Side-chain swaps in a nanobody against a Burkholderiales lipoyl-binding domain

Target, a lipoyl-binding domain-containing protein from Burkholderiales: MSQEIEIRTDTAGTLLKIVAAPDALMSAGDDIAIMESMKMEIPLQAPAAGFIAEFFFEEGALLEEDAVLARFVLS

Starting binder, a 116-residue nanobody (VHH): QVQLQESGGGLVQAGGSLRLSCVASGRSISDDSGVWFRQAPGKERKFVAAIRDDITRYAESVKGRFTISRDNAKNTVHLQMNSLKPEDTAVYYCHSHERNTIYSYWGKGTQVTVSS

Computed backbone of the complex, before any changes:
């Protein structure tokens, strides 16, 4: 049975770019998305092997700290 | 210019087998996340199978019948489809996602038709 987790933002910021392709397998450390916070581009990375099942926001969205960005299925 | 070319589709009777191939040109896809999708007439495109670093994932509807594999020497991803059913009828698309980039590549699709 696959385990699912939430991919959450570390800080408030703008969702600048979605990098991960849904359903494509990822390795730990692969970029999911790029956030812009405090004028810095900060990658949000896969915590483990798995894939993105669903993104909850679109590029350009303003996200608060600890927002749920995506549903991630562990491999 | 990067191109993905699917082949191996066709007409087959239920219970039969087909082997799809997706050959990439213009760059190596050995480090990419490879995916097969399919789209039946009038329906949305759906996930079939994925491969990366010898790890594989399958849609529940094809598990045990389909096998995805990769031949890096030939820059090719395969989908072996066994025990085919009429509901497997669709255009099958190859997709390759370049690691750590926004770049994804799609093939033009190959028709698979499974008759009763």
């Amino acid at each position: 049975m696959s385990q699912e987790i939430e991919i959450r933002t570390d800080t408030a910021g703008t969702l600048l770019k979605i990098v991960a392709a849904p359903d494509a397998l990822m390795s730990a450390g692969d970029d999911i998305a790029i956030m812009e916070s405090m004028k810095m581009e900060i990658p949000l990375q896969a915590p483990a092997a798995g894939f993105i099942a669903e993104f909850f926001f679109e590029e350009g969205a303003l996200l608060e700290e600890d927002a749920v960005l995506a549903r991630f299925v562990l491999s | 210019q990067v191109q993905l070319q699917e082949s191996g589709g066709g007409l087959v009777q239920a219970g039969g087998s087909l082997r799809l191939s997706c050959v990439a040109s213009g760059r190596s896809i050995s480090d990419d996340s490879g995916v097969w999708f399919r789209q039946a007439p009038g329906k949305e495109r759906k996930f079939v199978a994925a491969i990366r670093d010898d790890i594989t994932r399958y849609a529940e509807s094809v598990k045990g019948r389909f096998t995805i594999s990769r031949d890096n020497a030939k820059n090719t991803v395969h989908l072996q489809m066994n025990s085919l059913k009429p509901e497997d009828t669709a255009v099958y698309y190859c997709h390759s996602h370049e690691r750590n980039t926004i770049y994804s590549y799609w093939g033009k699709g190959t028709q698979v038709t499974v008759s009763s």

The site centred on a mostly looped stretch of the target from V19 to D31, where nonpolar side chains and accessible backbone lay among the acidic D23, D30 and D31. All three of the binder's CDR loops met it, along with framework residues F37 and F47. Numbering runs sequentially along each chain and follows no antibody scheme. Nothing was measured in a laboratory, and every structure and outcome here was computed.

The first candidate carried A50Y in CDR2, where the alanine had rested against target L25. Introducing the swap lowered the predicted affinity sharply. The variant could not be placed on the target with confidence, and a tyrosine ring was probably too large for a space that had suited a methyl group.

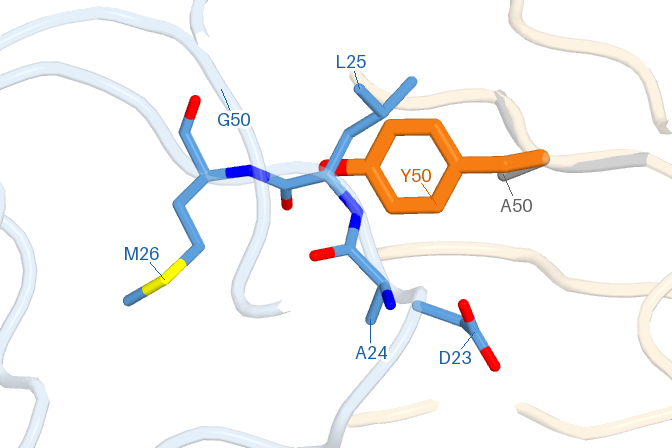
A50Y overlaid on the earlier pose near target D23, A24, L25 and M26, with the old side chain gray, the new one orange and the target's residues blue. Only one of the repeated predictions is pictured each time, with dashes for its possible hydrogen bonds; the text goes by what most predictions agree on, which may be fewer bonds.

The next swap, T56V, changed a CDR2 threonine that only grazed target L25. With it, the complex was predicted to form less readily, and no dependable pose emerged. Valine has nearly the shape of threonine, so the hydroxyl may have mattered to the loop, though the contacts offered no explanation.

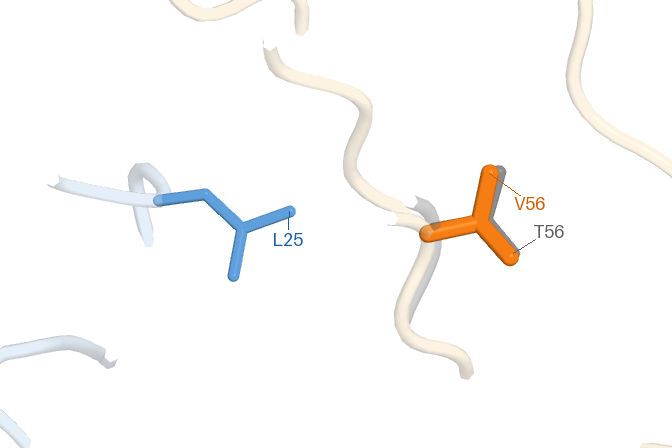
T56V overlaid on the earlier pose beside target L25.

I51V shortened another CDR2 residue at the fringe of target L25. Binding was expected to decrease relative to the best design so far, still the starting sequence. The variant's position on the target was uncertain. Since the isoleucine had so little direct contact, it may have served mainly to support the loop.

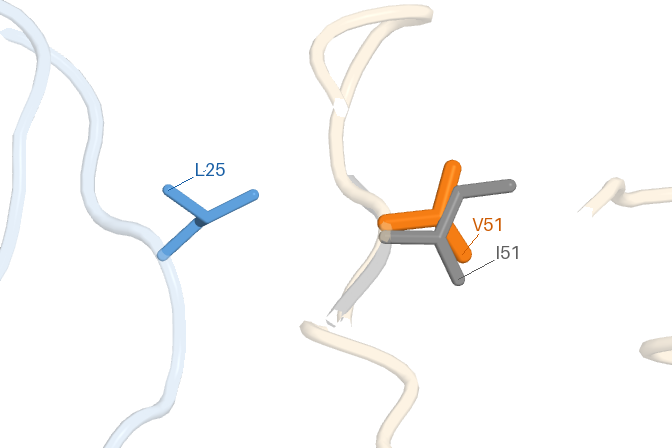
I51V beside target L25.

R57K altered a heavily engaged CDR2 residue. The arginine formed a salt bridge with target D23, hydrogen-bonded to its backbone and lay against D23, L25 and F51. Introducing lysine cut the predicted affinity steeply and left no reliable pose. Positive charge alone was evidently insufficient, perhaps because arginine's flat guanidinium group can donate hydrogen bonds in several directions while also packing.

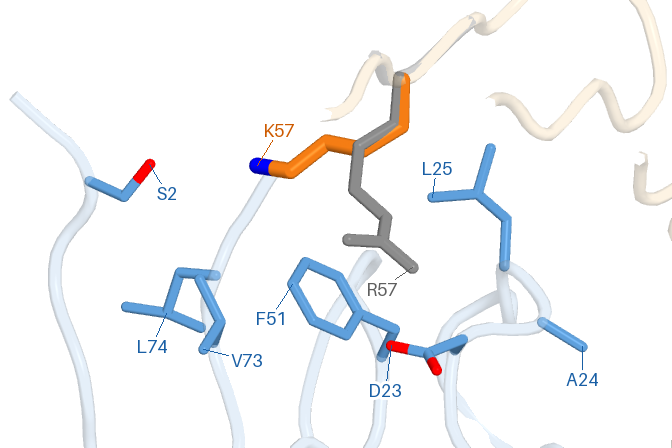
R57K overlaid on the earlier pose near target D23, A24, L25 and F51.

In CDR3, I102P replaced an isoleucine that leaned on target V19. The complex was predicted to form far more readily, and this candidate became the best design so far. The proline sat against target K17. Elsewhere, binder R52 gained contact with target M26, while binder R99 lost its salt bridge to target D30. Proline restricts the backbone and may have held CDR3 in a shape suited to the site.

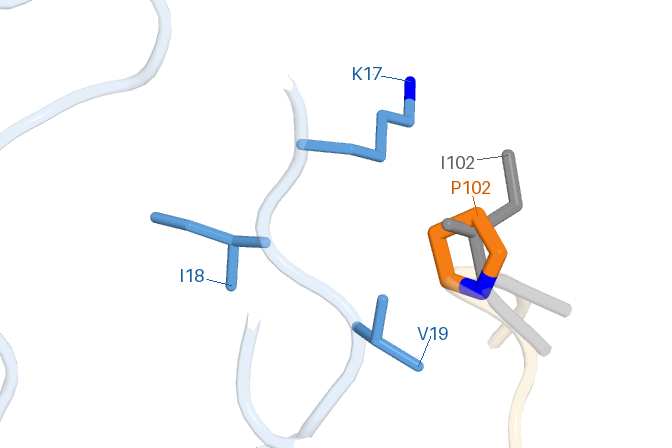
I102P beside target K17, I18 and V19.

With P102 carried forward, the next candidate combined S33V and V35Y in CDR1. Both original residues touched target A24, and the serine also hydrogen-bonded to the backbone of target L25. Binding was expected to fall far below that of the best design so far, and no convincing pose was found. Valine lacks serine's hydroxyl and tyrosine needs much more room than valine, so either swap could have been responsible.

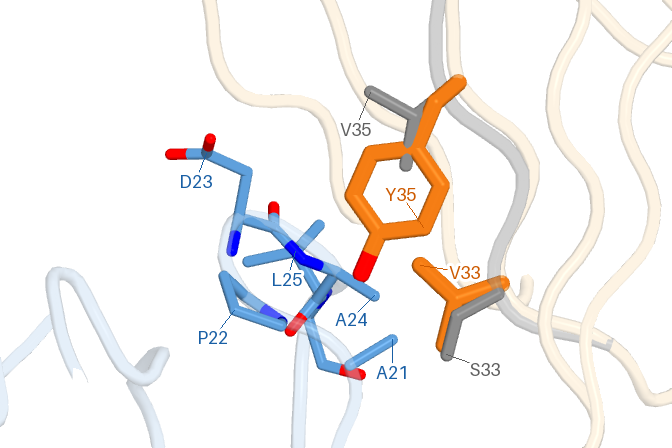
S33V and V35Y overlaid on the earlier pose along target A21 to L25.

H95F changed a histidine at the base of CDR3 that just reached target A21. Introducing it raised the predicted affinity, and the swap joined P102 in the best design so far. The phenylalanine made fuller contact with A21. A slightly larger, wholly nonpolar ring was probably a better partner for the alanine's methyl group.

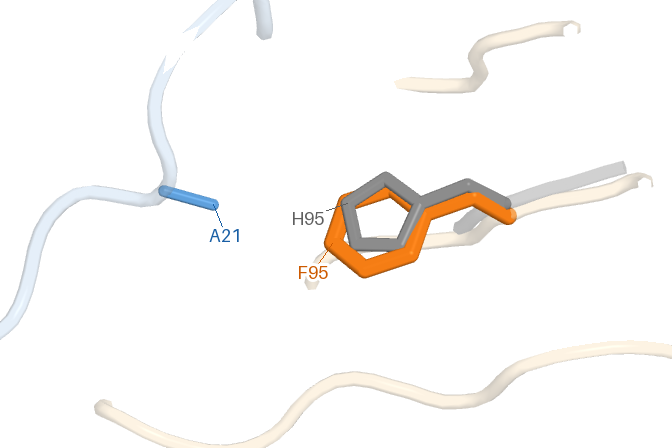
H95F beside target A21.

R52M and N100L were then tried together. In CDR2, R52 lay against target L25 and M26, hydrogen-bonded to the L25 backbone and paired with target D30. In CDR3, N100 hydrogen-bonded to the backbone of target D31. The complex was predicted to form far less readily, and its arrangement was left unresolved. Both swaps removed polar groups that had partners on the target, but their effects could not be separated.

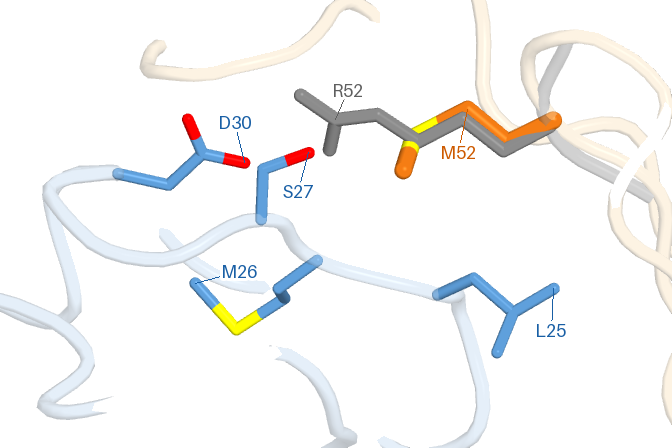
R52M overlaid on the earlier pose near target L25, M26, S27 and D30.

F95R put a charged side chain in place of the ring lying against target A21. Binding was expected to decrease greatly. The arginine hydrogen-bonded to the backbone of target P22, and binder R99 regained its bridge to target D30, but binder R52 lost target M26 and binder H97 lost target A20. The new polar contacts apparently could not make up for the lost nonpolar ones.

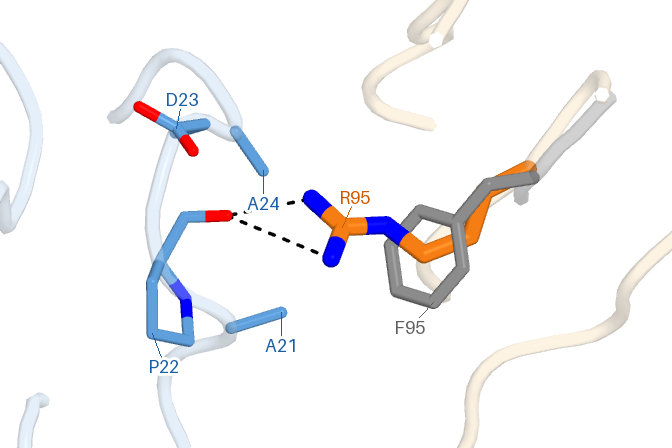
F95R beside target A21, P22, D23 and A24.

R52L was tested alone, replacing the arginine that touched target L25 and M26, bonded to the L25 backbone and bridged to D30. Introducing leucine kept the predicted affinity about level, and the best design so far retained its arginine. The leucine preserved the contacts with L25 and M26, while binder R99 took up a salt bridge with target D30. The polar bonds of R52 therefore seemed dispensable, given good packing and another partner for the aspartate.

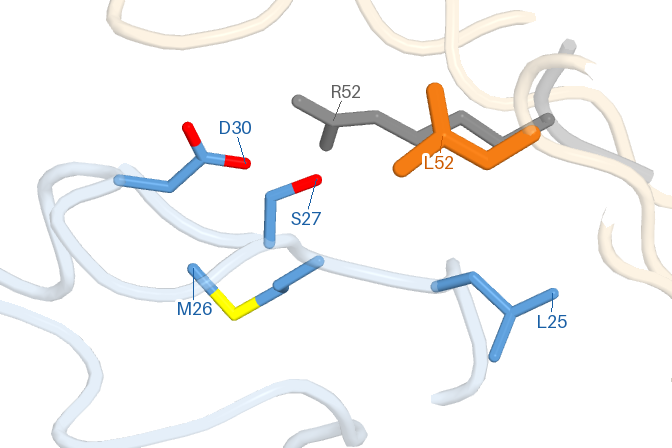
R52L beside target L25, M26, S27 and D30.

R52Q exchanged the same arginine, with its contacts to target L25, M26 and D30, for a neutral amide. The complex was predicted to form much less readily, and no trustworthy pose was obtained. Glutamine offers neither arginine's charge nor leucine's hydrophobic surface, which may be why it could substitute for neither.

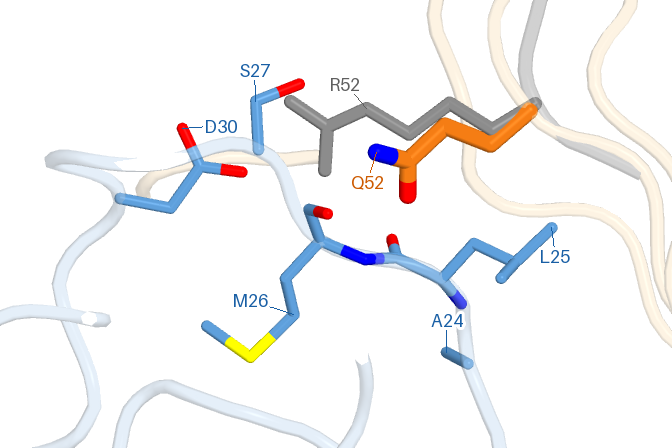
R52Q overlaid on the earlier pose near target L25, M26 and D30.

F95Y added a hydroxyl to the ring that met target A21. Binding was expected to decrease relative to the best design so far. Tyrosine still lay against A21, so the contacts did not account for the loss. Together with the histidine and arginine results, it suggested that polar groups were unwelcome at this position.

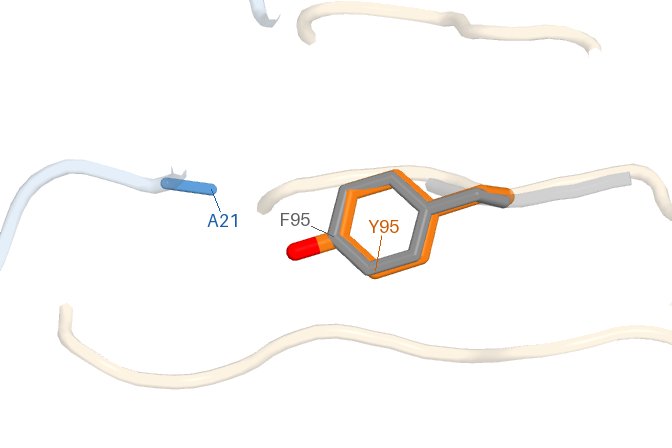
F95Y beside target A21.

The following candidate paired R52L with I55M, both in CDR2. R52 had its contacts with target L25, M26 and D30, and I55 also rested on L25. Introducing the pair raised the predicted affinity, and both swaps joined F95 and P102 in the best design so far. L52 lay against L25 and M26, while M55 reached target A49. Binder R99 again bridged to target D30, and binder S33 lost its packing against target A24. Because R52L alone had been about neutral, the gain probably came from the longer, flexible methionine, though it may have depended on the leucine too.

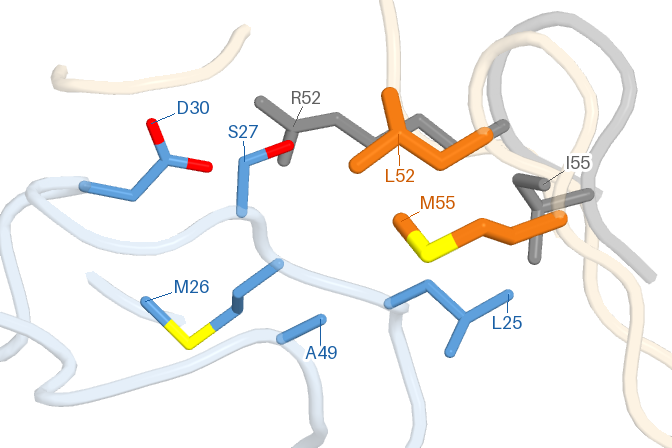
R52L and I55M near target L25, M26, D30 and A49.

L52P replaced the new leucine where it covered target L25 and M26. The complex was predicted to form far less readily, and the variant found no settled position. Proline is nonpolar but has little reach, and its constrained backbone may also have distorted CDR2.

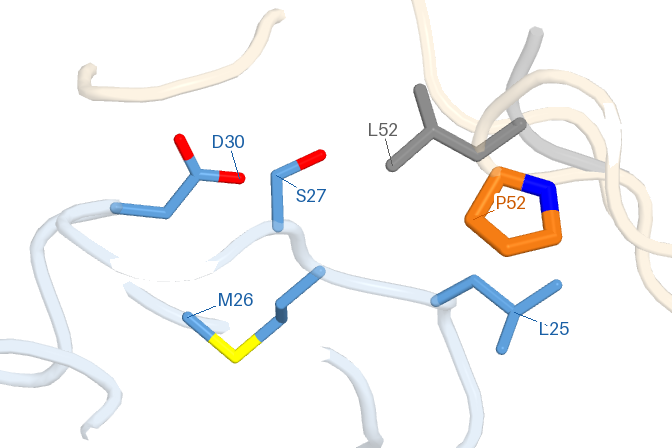
L52P overlaid on the earlier pose near target L25, M26, S27 and D30.

R57Y put an aromatic ring in place of the arginine that bonded to target D23 and lay against L25 and F51. Binding was expected to drop far below that of the best design so far, with no credible pose. A ring might suit the nonpolar neighbours, but it could not supply the salt bridge, which was likely part of what this position required.

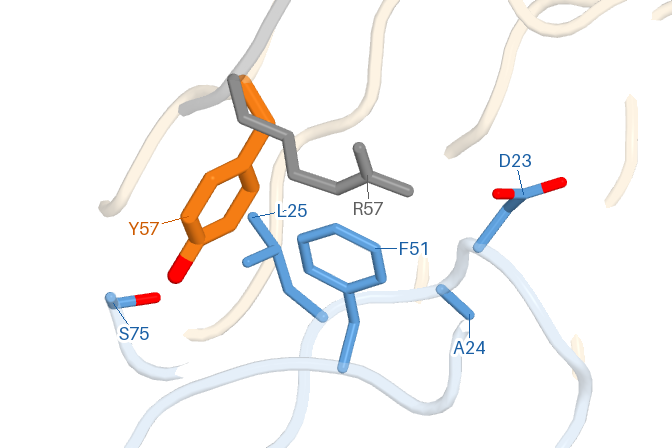
R57Y overlaid on the earlier pose near target D23, A24, L25 and F51.

F95H and N100G came together in CDR3, changing the ring against target A21 and the asparagine bonded to the backbone of target D31. Introducing them lowered the predicted affinity greatly. H95 only brushed A21, and G100 lost the hydrogen bond, keeping marginal contact with target V19 and D31. Binder S33 regained its packing against target A24. Returning to histidine undid an earlier gain and glycine may have loosened the loop, but the share of each was unknown.

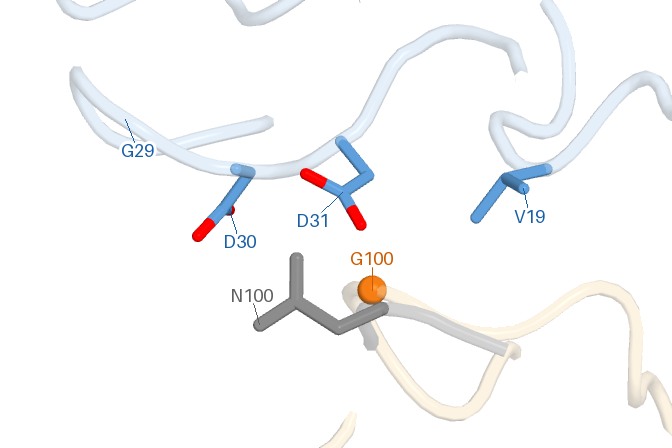
N100G near target V19, G29, D30 and D31.

S33K lengthened the CDR1 serine that hydrogen-bonded to the backbone of target L25. The complex was predicted to form much less readily, and the pose became unreliable. Although the site was acidic, a long charged side chain probably could not fit where a small hydroxyl had approached the target's backbone.

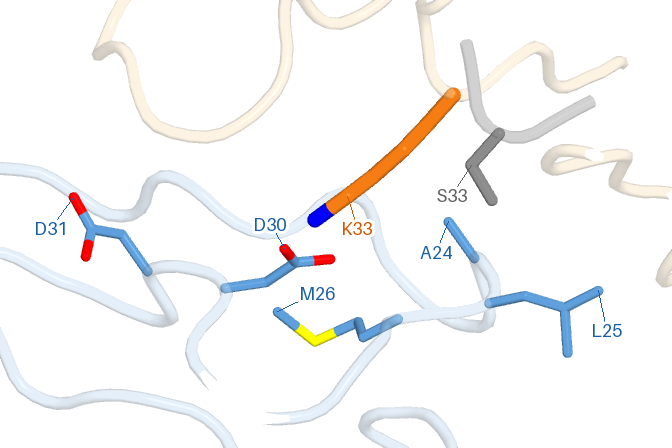
S33K near target A24, L25, M26, D30 and D31.

R57N was combined with H97F. R57 held target D23 and touched L25 and F51, while H97, in CDR3, hydrogen-bonded to the backbone of target V19 and lay against A21. Binding was expected to decrease steeply, and the variant could not be positioned with any certainty. Asparagine is short and uncharged, and phenylalanine's side chain cannot make histidine's hydrogen bond. The other swaps at 57 made R57N a plausible cause, but H97F was never tested alone.

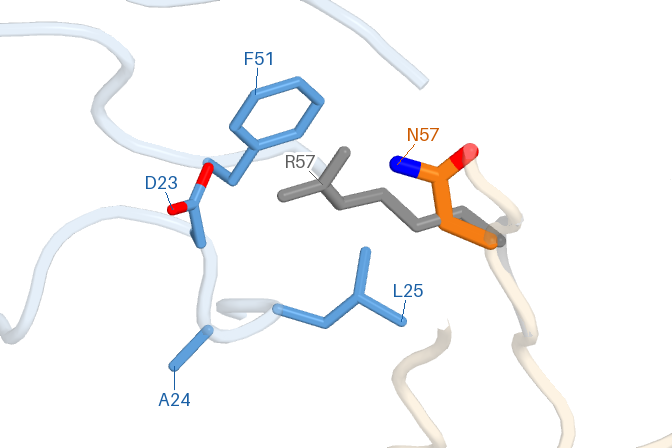
R57N overlaid on the earlier pose near target D23, A24, L25 and F51.

T56N offered a different polar group at the threonine that skimmed target L25. Introducing it lowered the predicted affinity, although the asparagine kept the same faint contact. The contacts again gave no explanation. With valine and asparagine both falling short, the loop may have needed threonine's branched shape and hydroxyl together.

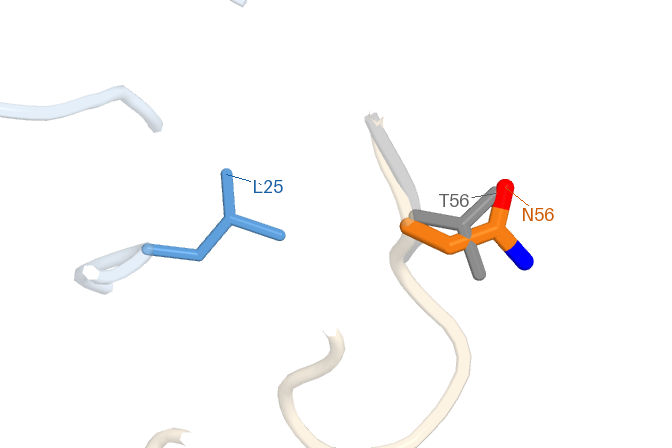
T56N beside target L25.

The best design overall carried R52L, I55M, H95F and I102P. It was predicted to bind far better than the starting nanobody, with a confidently modelled interface.

Final sequence: QVQLQESGGGLVQAGGSLRLSCVASGRSISDDSGVWFRQAPGKERKFVAAILDDMTRYAESVKGRFTISRDNAKNTVHLQMNSLKPEDTAVYYCFSHERNTPYSYWGKGTQVTVSS

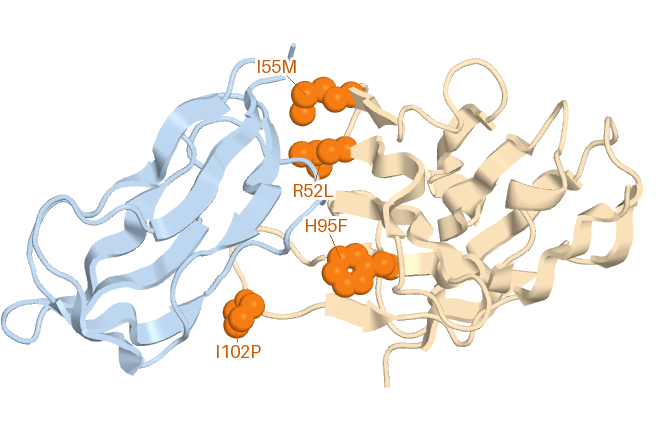
The whole final complex, with the target pale blue, the binder pale orange and the side chains that differ from the start shown as orange spheres.

On this target, the predictions favored a binder that covered the nonpolar side chains while bonding to the loop's backbone and its aspartates. Arginine at binder position 57 appeared central, holding target D23 while lying against L25 and F51, and even lysine could not replace it. Binder S33, H97 and N100 hydrogen-bonded to the backbone of target L25, V19 and D31, respectively, and every candidate that changed one of them fared much worse, although only S33 was changed alone. Binder R99 paired with target D30, while F37 and F47 lay against target D23 and V35 against A24. These last binder contacts were observed in the models but never tested individually.

For packing, the predictions favored phenylalanine at binder position 95 against target A21, proline at 102 beside target K17, and a small residue at 50 against target L25. Position 52 accepted arginine or leucine over target L25 and M26, and leucine there combined with methionine at 55, reaching target A49, did best. The predictions argued against bulky replacements at 33 and 50, polar or charged groups at 95, and glutamine or proline at 52. They also favored leaving I51 and T56 alone, since even modest swaps at these peripheral binder positions weakened the modelled binding.